The target is a Tox-MPTase4 domain-containing protein from Flavobacteriaceae.

Target sequence, possibly a single domain: MIKNSTELIAFHEMSHVKHFEEVGEVVYKNLKDLDKEMYVWKQILNNRSKWTKVELNDALKSINRLRVKKYDLEPIKIK

Starting nanobody, numbered sequentially like the target: QVQLQESGGGLVQAGGSLRLSCAASGYPISELIFGWYRQAPGKEREFVAAIFDPDNIEYADSVKGRFTISRDNAKNTVYLQMNSLKPEDTAVYYCAALRRGEWFALYWGQGTQVTVSS

Folding the sequences together gives this model.
Amino acid sequence: MIKNSTELIAFHEMSHVKHFEEVGEVVYKNLKDLDKEMYVWKQILNNRSKWTKVELNDALKSINRLRVKKYDLEPIKIK
Amino acid sequence: QVQLQESGGGLVQAGGSLRLSCAASGYPISELIFGWYRQAPGKEREFVAAIFDPDNIEYADSVKGRFTISRDNAKNTVYLQMNSLKPEDTAVYYCAALRRGEWFALYWGQGTQVTVSS
Repeated sequence: MIKNSTELIAFHEMSHVKHFEEVGEVVYKNLKDLDKEMYVWKQILNNRSKWTKVELNDALKSINRLRVKKYDLEPIKIK
Repeated sequence: QVQLQESGGGLVQAGGSLRLSCAASGYPISELIFGWYRQAPGKEREFVAAIFDPDNIEYADSVKGRFTISRDNAKNTVYLQMNSLKPEDTAVYYCAALRRGEWFALYWGQGTQVTVSS
């Protein structure tokens, strides 16, 4: 859904802003990209009632691509 | 859940020293990123110091050379040694811990008051 994807993209970027504001520039700049994306994933999951199943699965695929391809981690599974 | 408890605050004269402690429970501190923040009345919370994983340590410019952050994994405790204290260091000091990975979470202590008299 293009409209749903747009809202998720905006929420994703605002979650990064929220993270930066919470921990400040020094801590934020010293985090790995995975740490920053995991924060966003937790925000998405904590607000899961806002998202369709398709949107949530897209976000899950996105974080798992980073986890698996770059960090050799097991993918996250949700119920 | 990680729980954080600050201690060691109090009243001290300018030029004095204090050692703050942040005791963690529920998770090994060796796997957490730790930070100290402070908030003076009427001001926004500001960064003081942090220990990252691995051995990367950062300080705010205003405290470099005076404050030292350290950890004791056996006691599951992080410290902030504050030397050459100034009245402008007066604030509530908070420790914060960041748990990484699938169980990602940011935890805050309740704060400990540091008051530096001139």

All structures and binding effects below are computed rather than measured.

Trial 1 makes G101D + F104Y in the binder's CDR3. G101 grazes target M38 and R67, while F104 packs against target D35, M38, Y39 and K42. The variant is predicted to lose much of its affinity. It has no reliable pose, and neither change can be blamed alone.

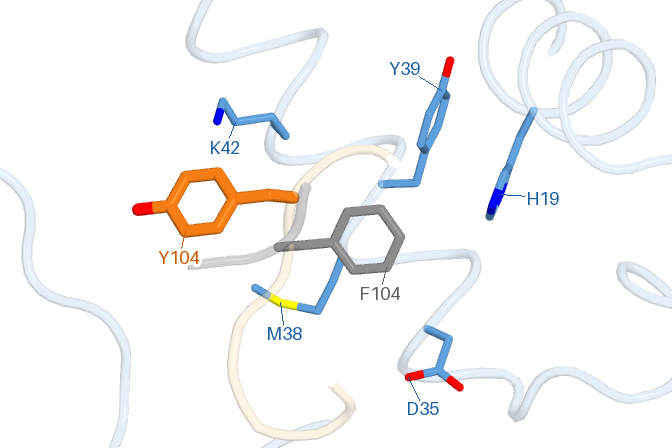
F104Y beside target H19, D35, M38, Y39 and K42, with the old side chain gray, the new one orange and target residues blue. Dashes in these pictures mark polar contacts in a single prediction; the text follows the consensus of the predictions, so the two can differ.

Trial 2 makes R100T + W103F in CDR3. R100 forms a salt bridge with target D35 but lies near the like charge of K32; W103 has no stable contact. The pair is a predicted upgrade and becomes the parent sequence. T100 packs on D35, and F103 also lacks stable contact. The backbones of G101 and E102 gain hydrogen bonds to target D35 and R67, respectively, and L98 gains packing on target V27. Relieved repulsion and a better-seated loop may outweigh the lost salt bridge.

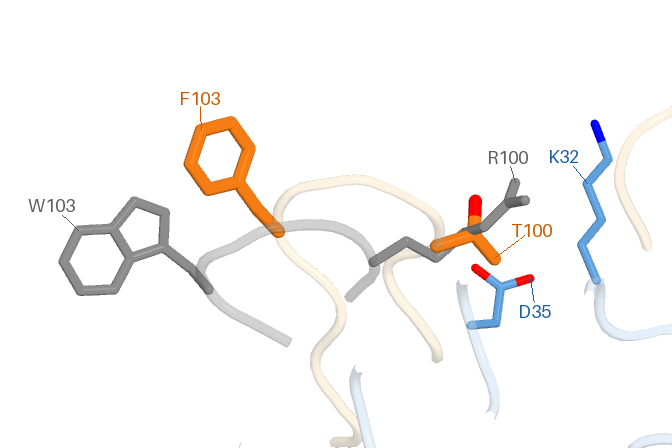
R100T + W103F with target K32 and D35.

Trial 3 combines N56T in CDR2 with F104Y. N56 now only brushes target N30; F104 packs on target D35, M38 and Y39, its backbone bonded to K42. The variant models as a greatly improved binder and becomes the parent sequence. T56 remains marginal, whereas Y104 packs on and hydrogen-bonds to target H19 while retaining M38, Y39 and K42. Binder L98, L106 and W108 lose contacts with target V27, V23 and E22, respectively. The added hydroxyl is a plausible source of the gain, though it is not isolated, and trial 1 may have suffered from G101D or its earlier background.

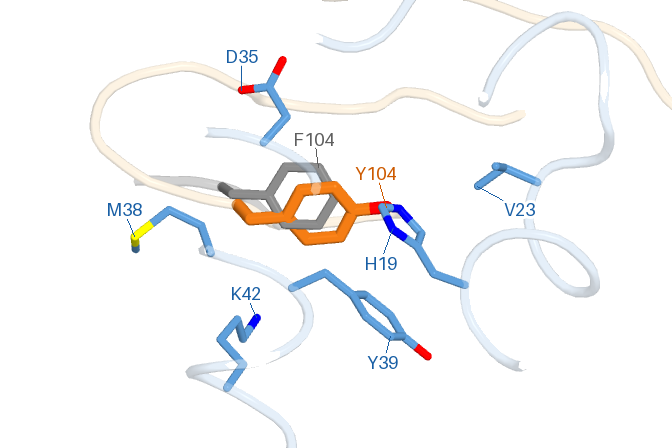
F104Y with target H19, D35, M38, Y39 and K42.

Trial 4 makes A105G at a CDR3 residue that scarcely reaches target K42. Predicted affinity falls sharply. G105 has no stable contact, and hydrogen bonds vanish between framework R45 and the target E22 backbone and between binder G101 and target D35. Glycine may loosen the loop.

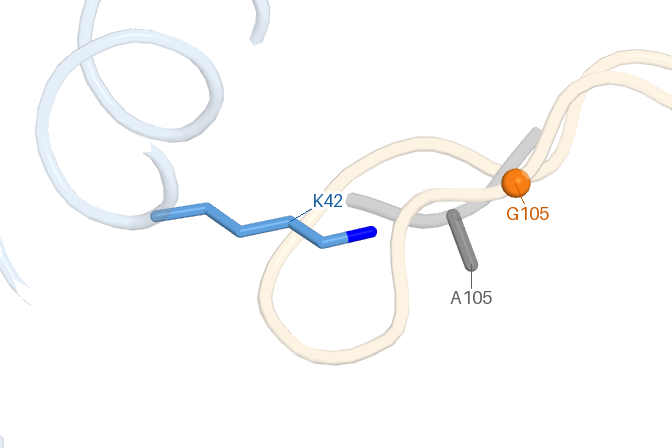
A105G with target K42.

Trial 5 pairs E58D in CDR2 with L106Y in CDR3, where the old residues pack on target V26 and E22, respectively. This is a large predicted downgrade, with no dependable pose. Aspartate may fall short or tyrosine may crowd the helix, but the effects cannot be separated.

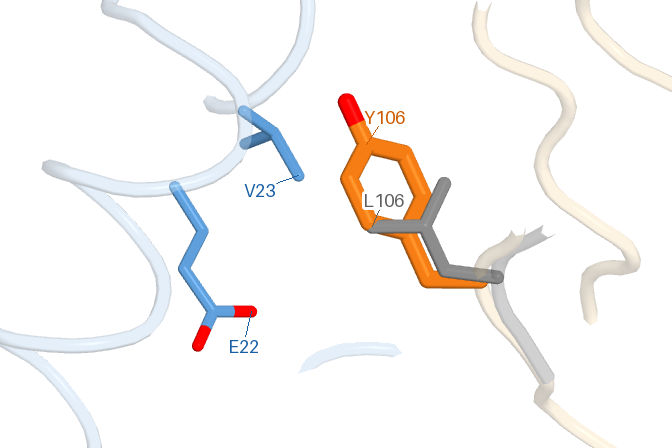
L106Y with target E22 and V23.

Trial 6 makes F52Y + E102M. F52, in CDR2, packs on target V27 and N30; E102 packs on target L73 and bonds to R67 through its backbone. The variant models as a severely compromised binder. Y52 hydrogen-bonds to N30 but leaves V27, and M102 keeps the R67 bond but leaves L73. The lost packing may outweigh both the new bond and a new contact between Y104 and target D35.

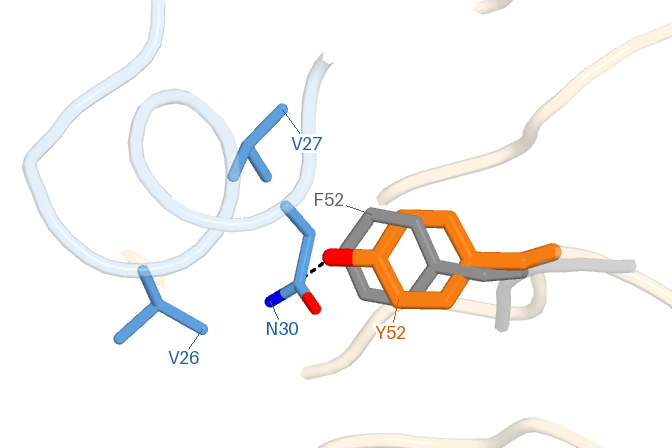
F52Y with target V26, V27 and N30.

Trial 7 makes G101D + E102D, at residues whose backbones bond to target D35 and R67. E102 also rests on target L73. The variant loses substantial predicted affinity. D102 forms a salt bridge with R67, but both backbone bonds and the L73 contact disappear, and D101 only grazes target M38. An acid at 101 may be repelled by D35, which would also fit trial 1.

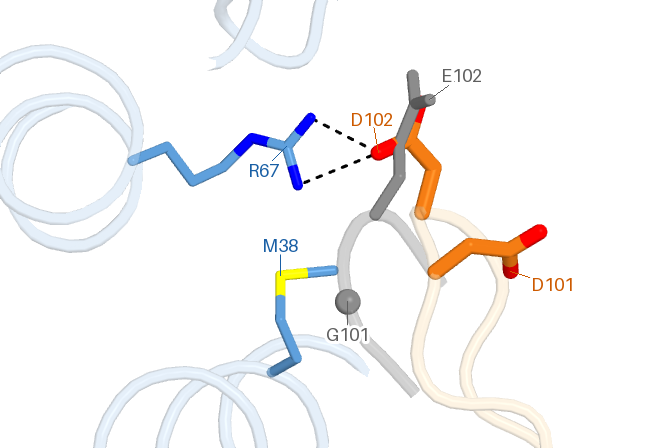
G101D + E102D with target M38 and R67, the old binder laid onto the new pose.

Trial 8 makes Y104W, replacing the tyrosine that bonds to target H19 and K42 and packs on M38 and Y39. The change is a major downgrade to computed binding. W104 keeps M38, Y39 and K42 and bonds to the target D35 backbone, but loses H19. The backbone bonds of binder G101 and E102 also go, suggesting that the larger ring displaces the loop.

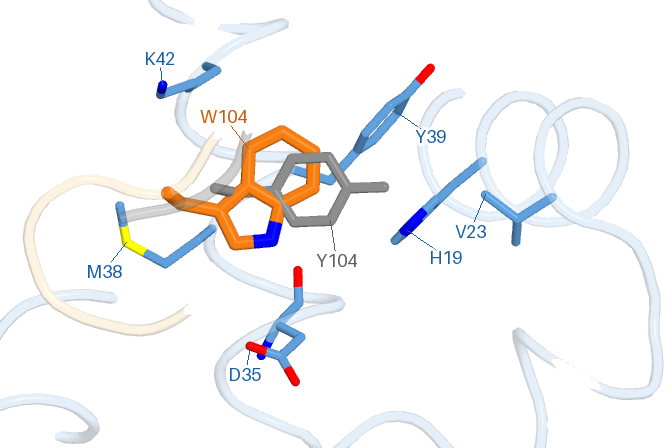
Y104W with target H19, D35, M38, Y39 and K42.

Trial 9 makes G101R at the glycine whose backbone bonds to target D35. The variant models as roughly equivalent to the parent sequence, which is retained. The R101 backbone takes over the bond to target R67 from E102, T100 now bonds to D35, and E58 gains packing on target N30. These exchanges appear to balance, so glycine is not essential here.

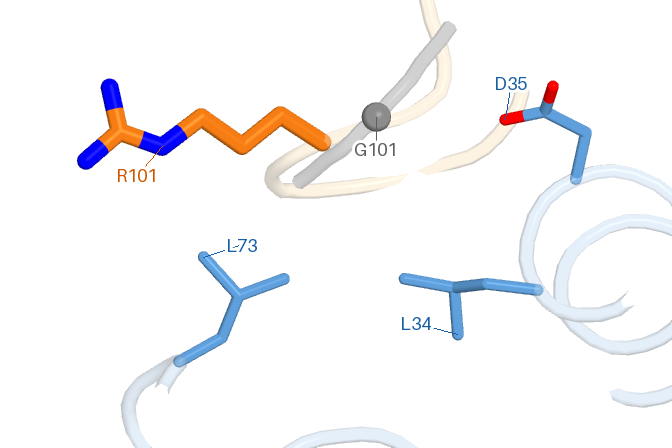
G101R with target L34, D35 and L73.

Trial 10 makes E58S + Y104I. E58 lies against target V26, and Y104 against target H19, M38 and Y39. Predicted affinity drops steeply, and no reliable pose emerges. Isoleucine lacks the ring and hydroxyl that reach H19, although the shorter serine may contribute.

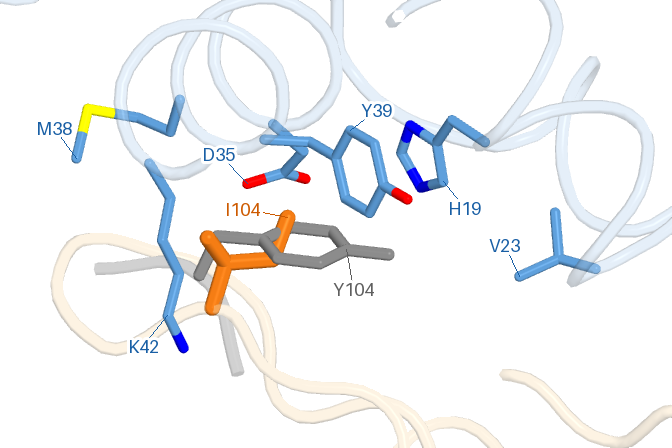
Y104I with target H19, D35, M38, Y39 and K42.

Trial 11 combines I33R in CDR1 with Y104S. I33 skims target L31, while Y104 bonds to target H19. The pair is a large predicted downgrade and leaves the pose unresolved. Serine offers a hydroxyl but probably too little reach or packing surface; the arginine's part is unknown.

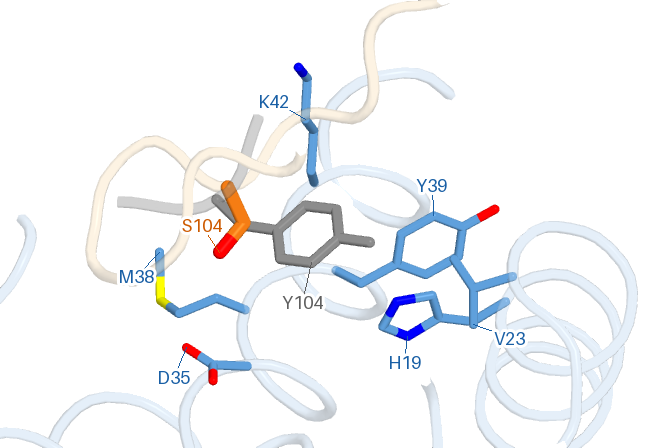
Y104S with target H19, D35, M38, Y39 and K42.

Trial 12 makes F52R + Y104R, replacing the rings on target V27 and N30 and on target H19, M38 and Y39. The variant models as a far weaker binder, without a trustworthy pose. Positive charge may suit these partly nonpolar surfaces poorly, especially near target K42.

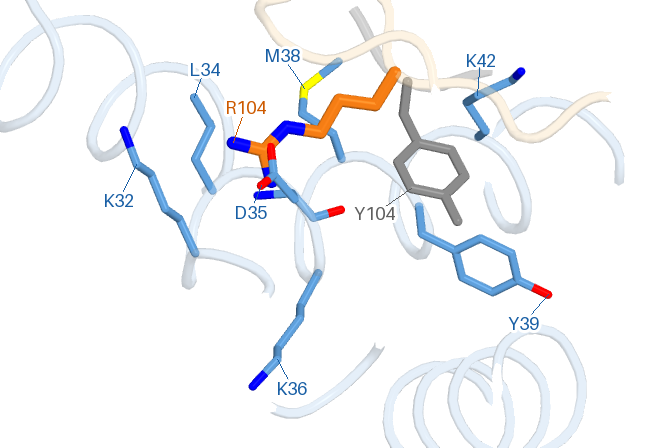
Y104R with target K32, D35, M38, Y39 and K42, the variant laid onto the earlier design's pose.

Trial 13 makes F34M at a CDR1 residue with no stable target contact. The variant gains predicted affinity and becomes the parent sequence. M34 makes no stable contact either, so the interface does not explain the gain. An effect on the nanobody's internal packing is possible.

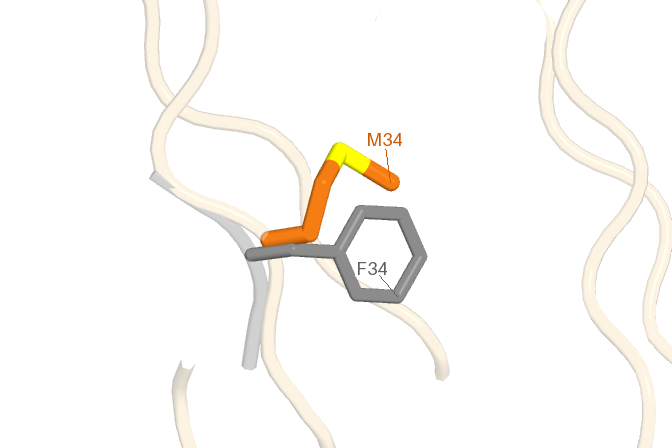
F34M, with no target residue close enough to be drawn.

Trial 14 makes F52Y + Y104L. F52 covers target V27 and N30, and Y104 spans target H19, M38 and Y39. Computed binding suffers a large downgrade, with no reliable pose. Leucine is hydrophobic but cannot hydrogen-bond to H19 through its side chain, and F52Y may add to the cost.

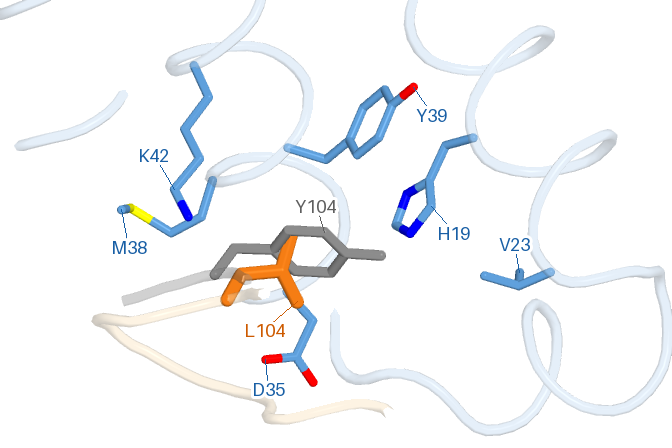
Y104L with target H19, D35, M38, Y39 and K42.

Trial 15 makes F52G + T100N, at residues that pack on target V27 and N30 and on target D35, respectively. The variant models as a badly compromised binder whose placement is uncertain. Removing the ring from V27 is a likely cause, though T100N is not tested alone.

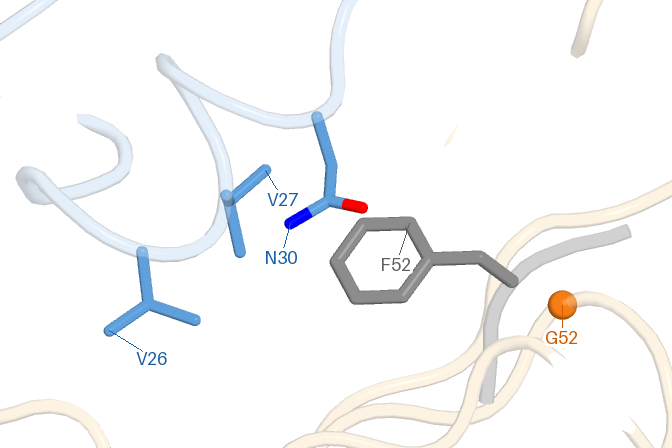
F52G with target V26, V27 and N30, the variant laid onto the earlier design's pose.

Trial 16 makes Y104R + L106S. Y104 engages target H19, M38 and Y39, and L106 rests on target E22. The variant is predicted to lose much of its affinity and has no dependable pose. Two packing side chains give way to polar ones, which may leave CDR3 without an anchor.

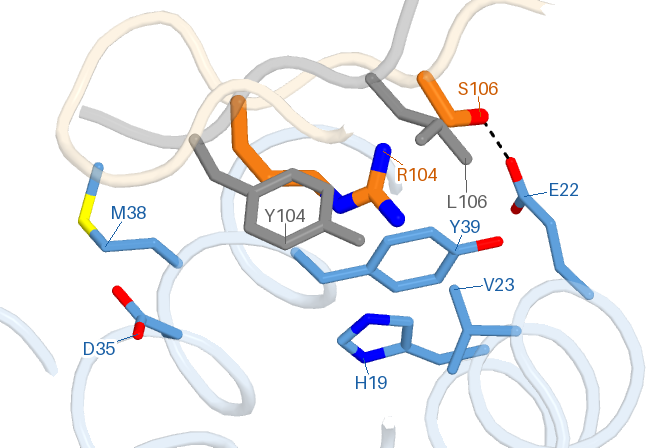
Y104R + L106S with target H19, E22, V23, D35, M38 and Y39.

Trial 17 makes T100H + A105H. T100 packs on target D35, and A105 lightly touches target K42. The pair is a predicted downgrade. The histidines only graze those residues, while E102 loses its bond to target R67 and Y104 its packing on target M38. The bulkier rings may unseat the loop.

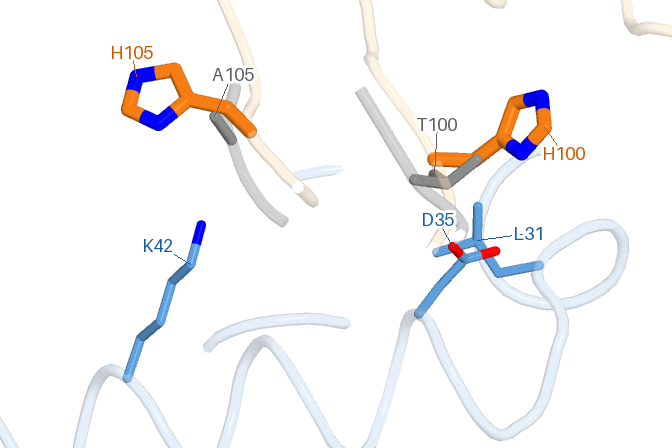
T100H + A105H with target L31, D35 and K42.

Trial 18 makes G101L + F103L. The G101 backbone bonds to target D35, and F103 brushes target M38. The variant models as a weaker binder. L101 takes over target R67 and L73 from E102, L103 packs on target K42, T100 bonds to D35, and E58 reaches target N30. A similar rearrangement is neutral in trial 9, so these contacts do not clearly explain the loss.

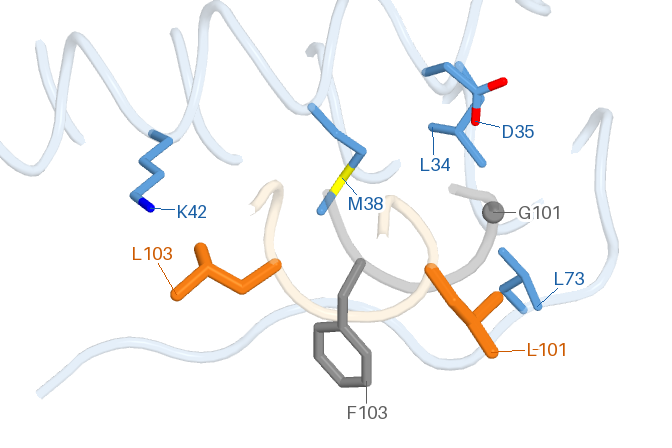
G101L + F103L with target L34, D35, M38, K42 and L73.

The best design overall comes from trial 13 and carries F34M + N56T + R100T + W103F + F104Y. It has a confidently modelled interface and is predicted to bind far better than the start.

Final sequence: QVQLQESGGGLVQAGGSLRLSCAASGYPISELIMGWYRQAPGKEREFVAAIFDPDTIEYADSVKGRFTISRDNAKNTVYLQMNSLKPEDTAVYYCAALRTGEFYALYWGQGTQVTVSS

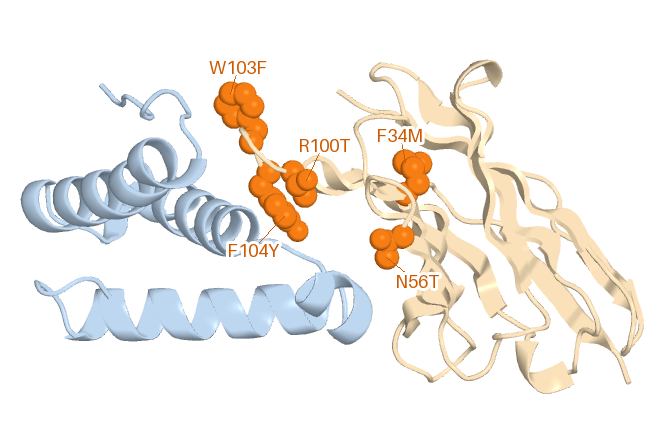
The final complex, with the target pale blue, the binder pale orange and side chains that differ from the start shown as orange spheres.

Against this mostly helical site, the predictions favor tyrosine at binder position 104, where a ring packs on target M38 and Y39 and a hydroxyl can reach H19. Tryptophan fares much worse, as do aliphatic, small and charged replacements, though those appear only alongside other changes. The rest of CDR3 appears to need a shape that preserves backbone bonds to target D35 and R67: threonine at 100, glycine or arginine at 101, glutamate at 102 against target L73, and alanine at 105. Leucine at 106 packs on target E22.

Binder F47, F52 and E58 cover the target's V26, V27 and N30 patch, with phenylalanine the favored residue at 52. Framework Y37 and R45, never varied, bond to the target backbone at V23 and E22. Methionine is favored at binder position 34 despite making no stable contact. The predictions argue against glycine at 105 and, less directly, against aspartate at 101 and against trading established packing or backbone bonds for a new polar contact.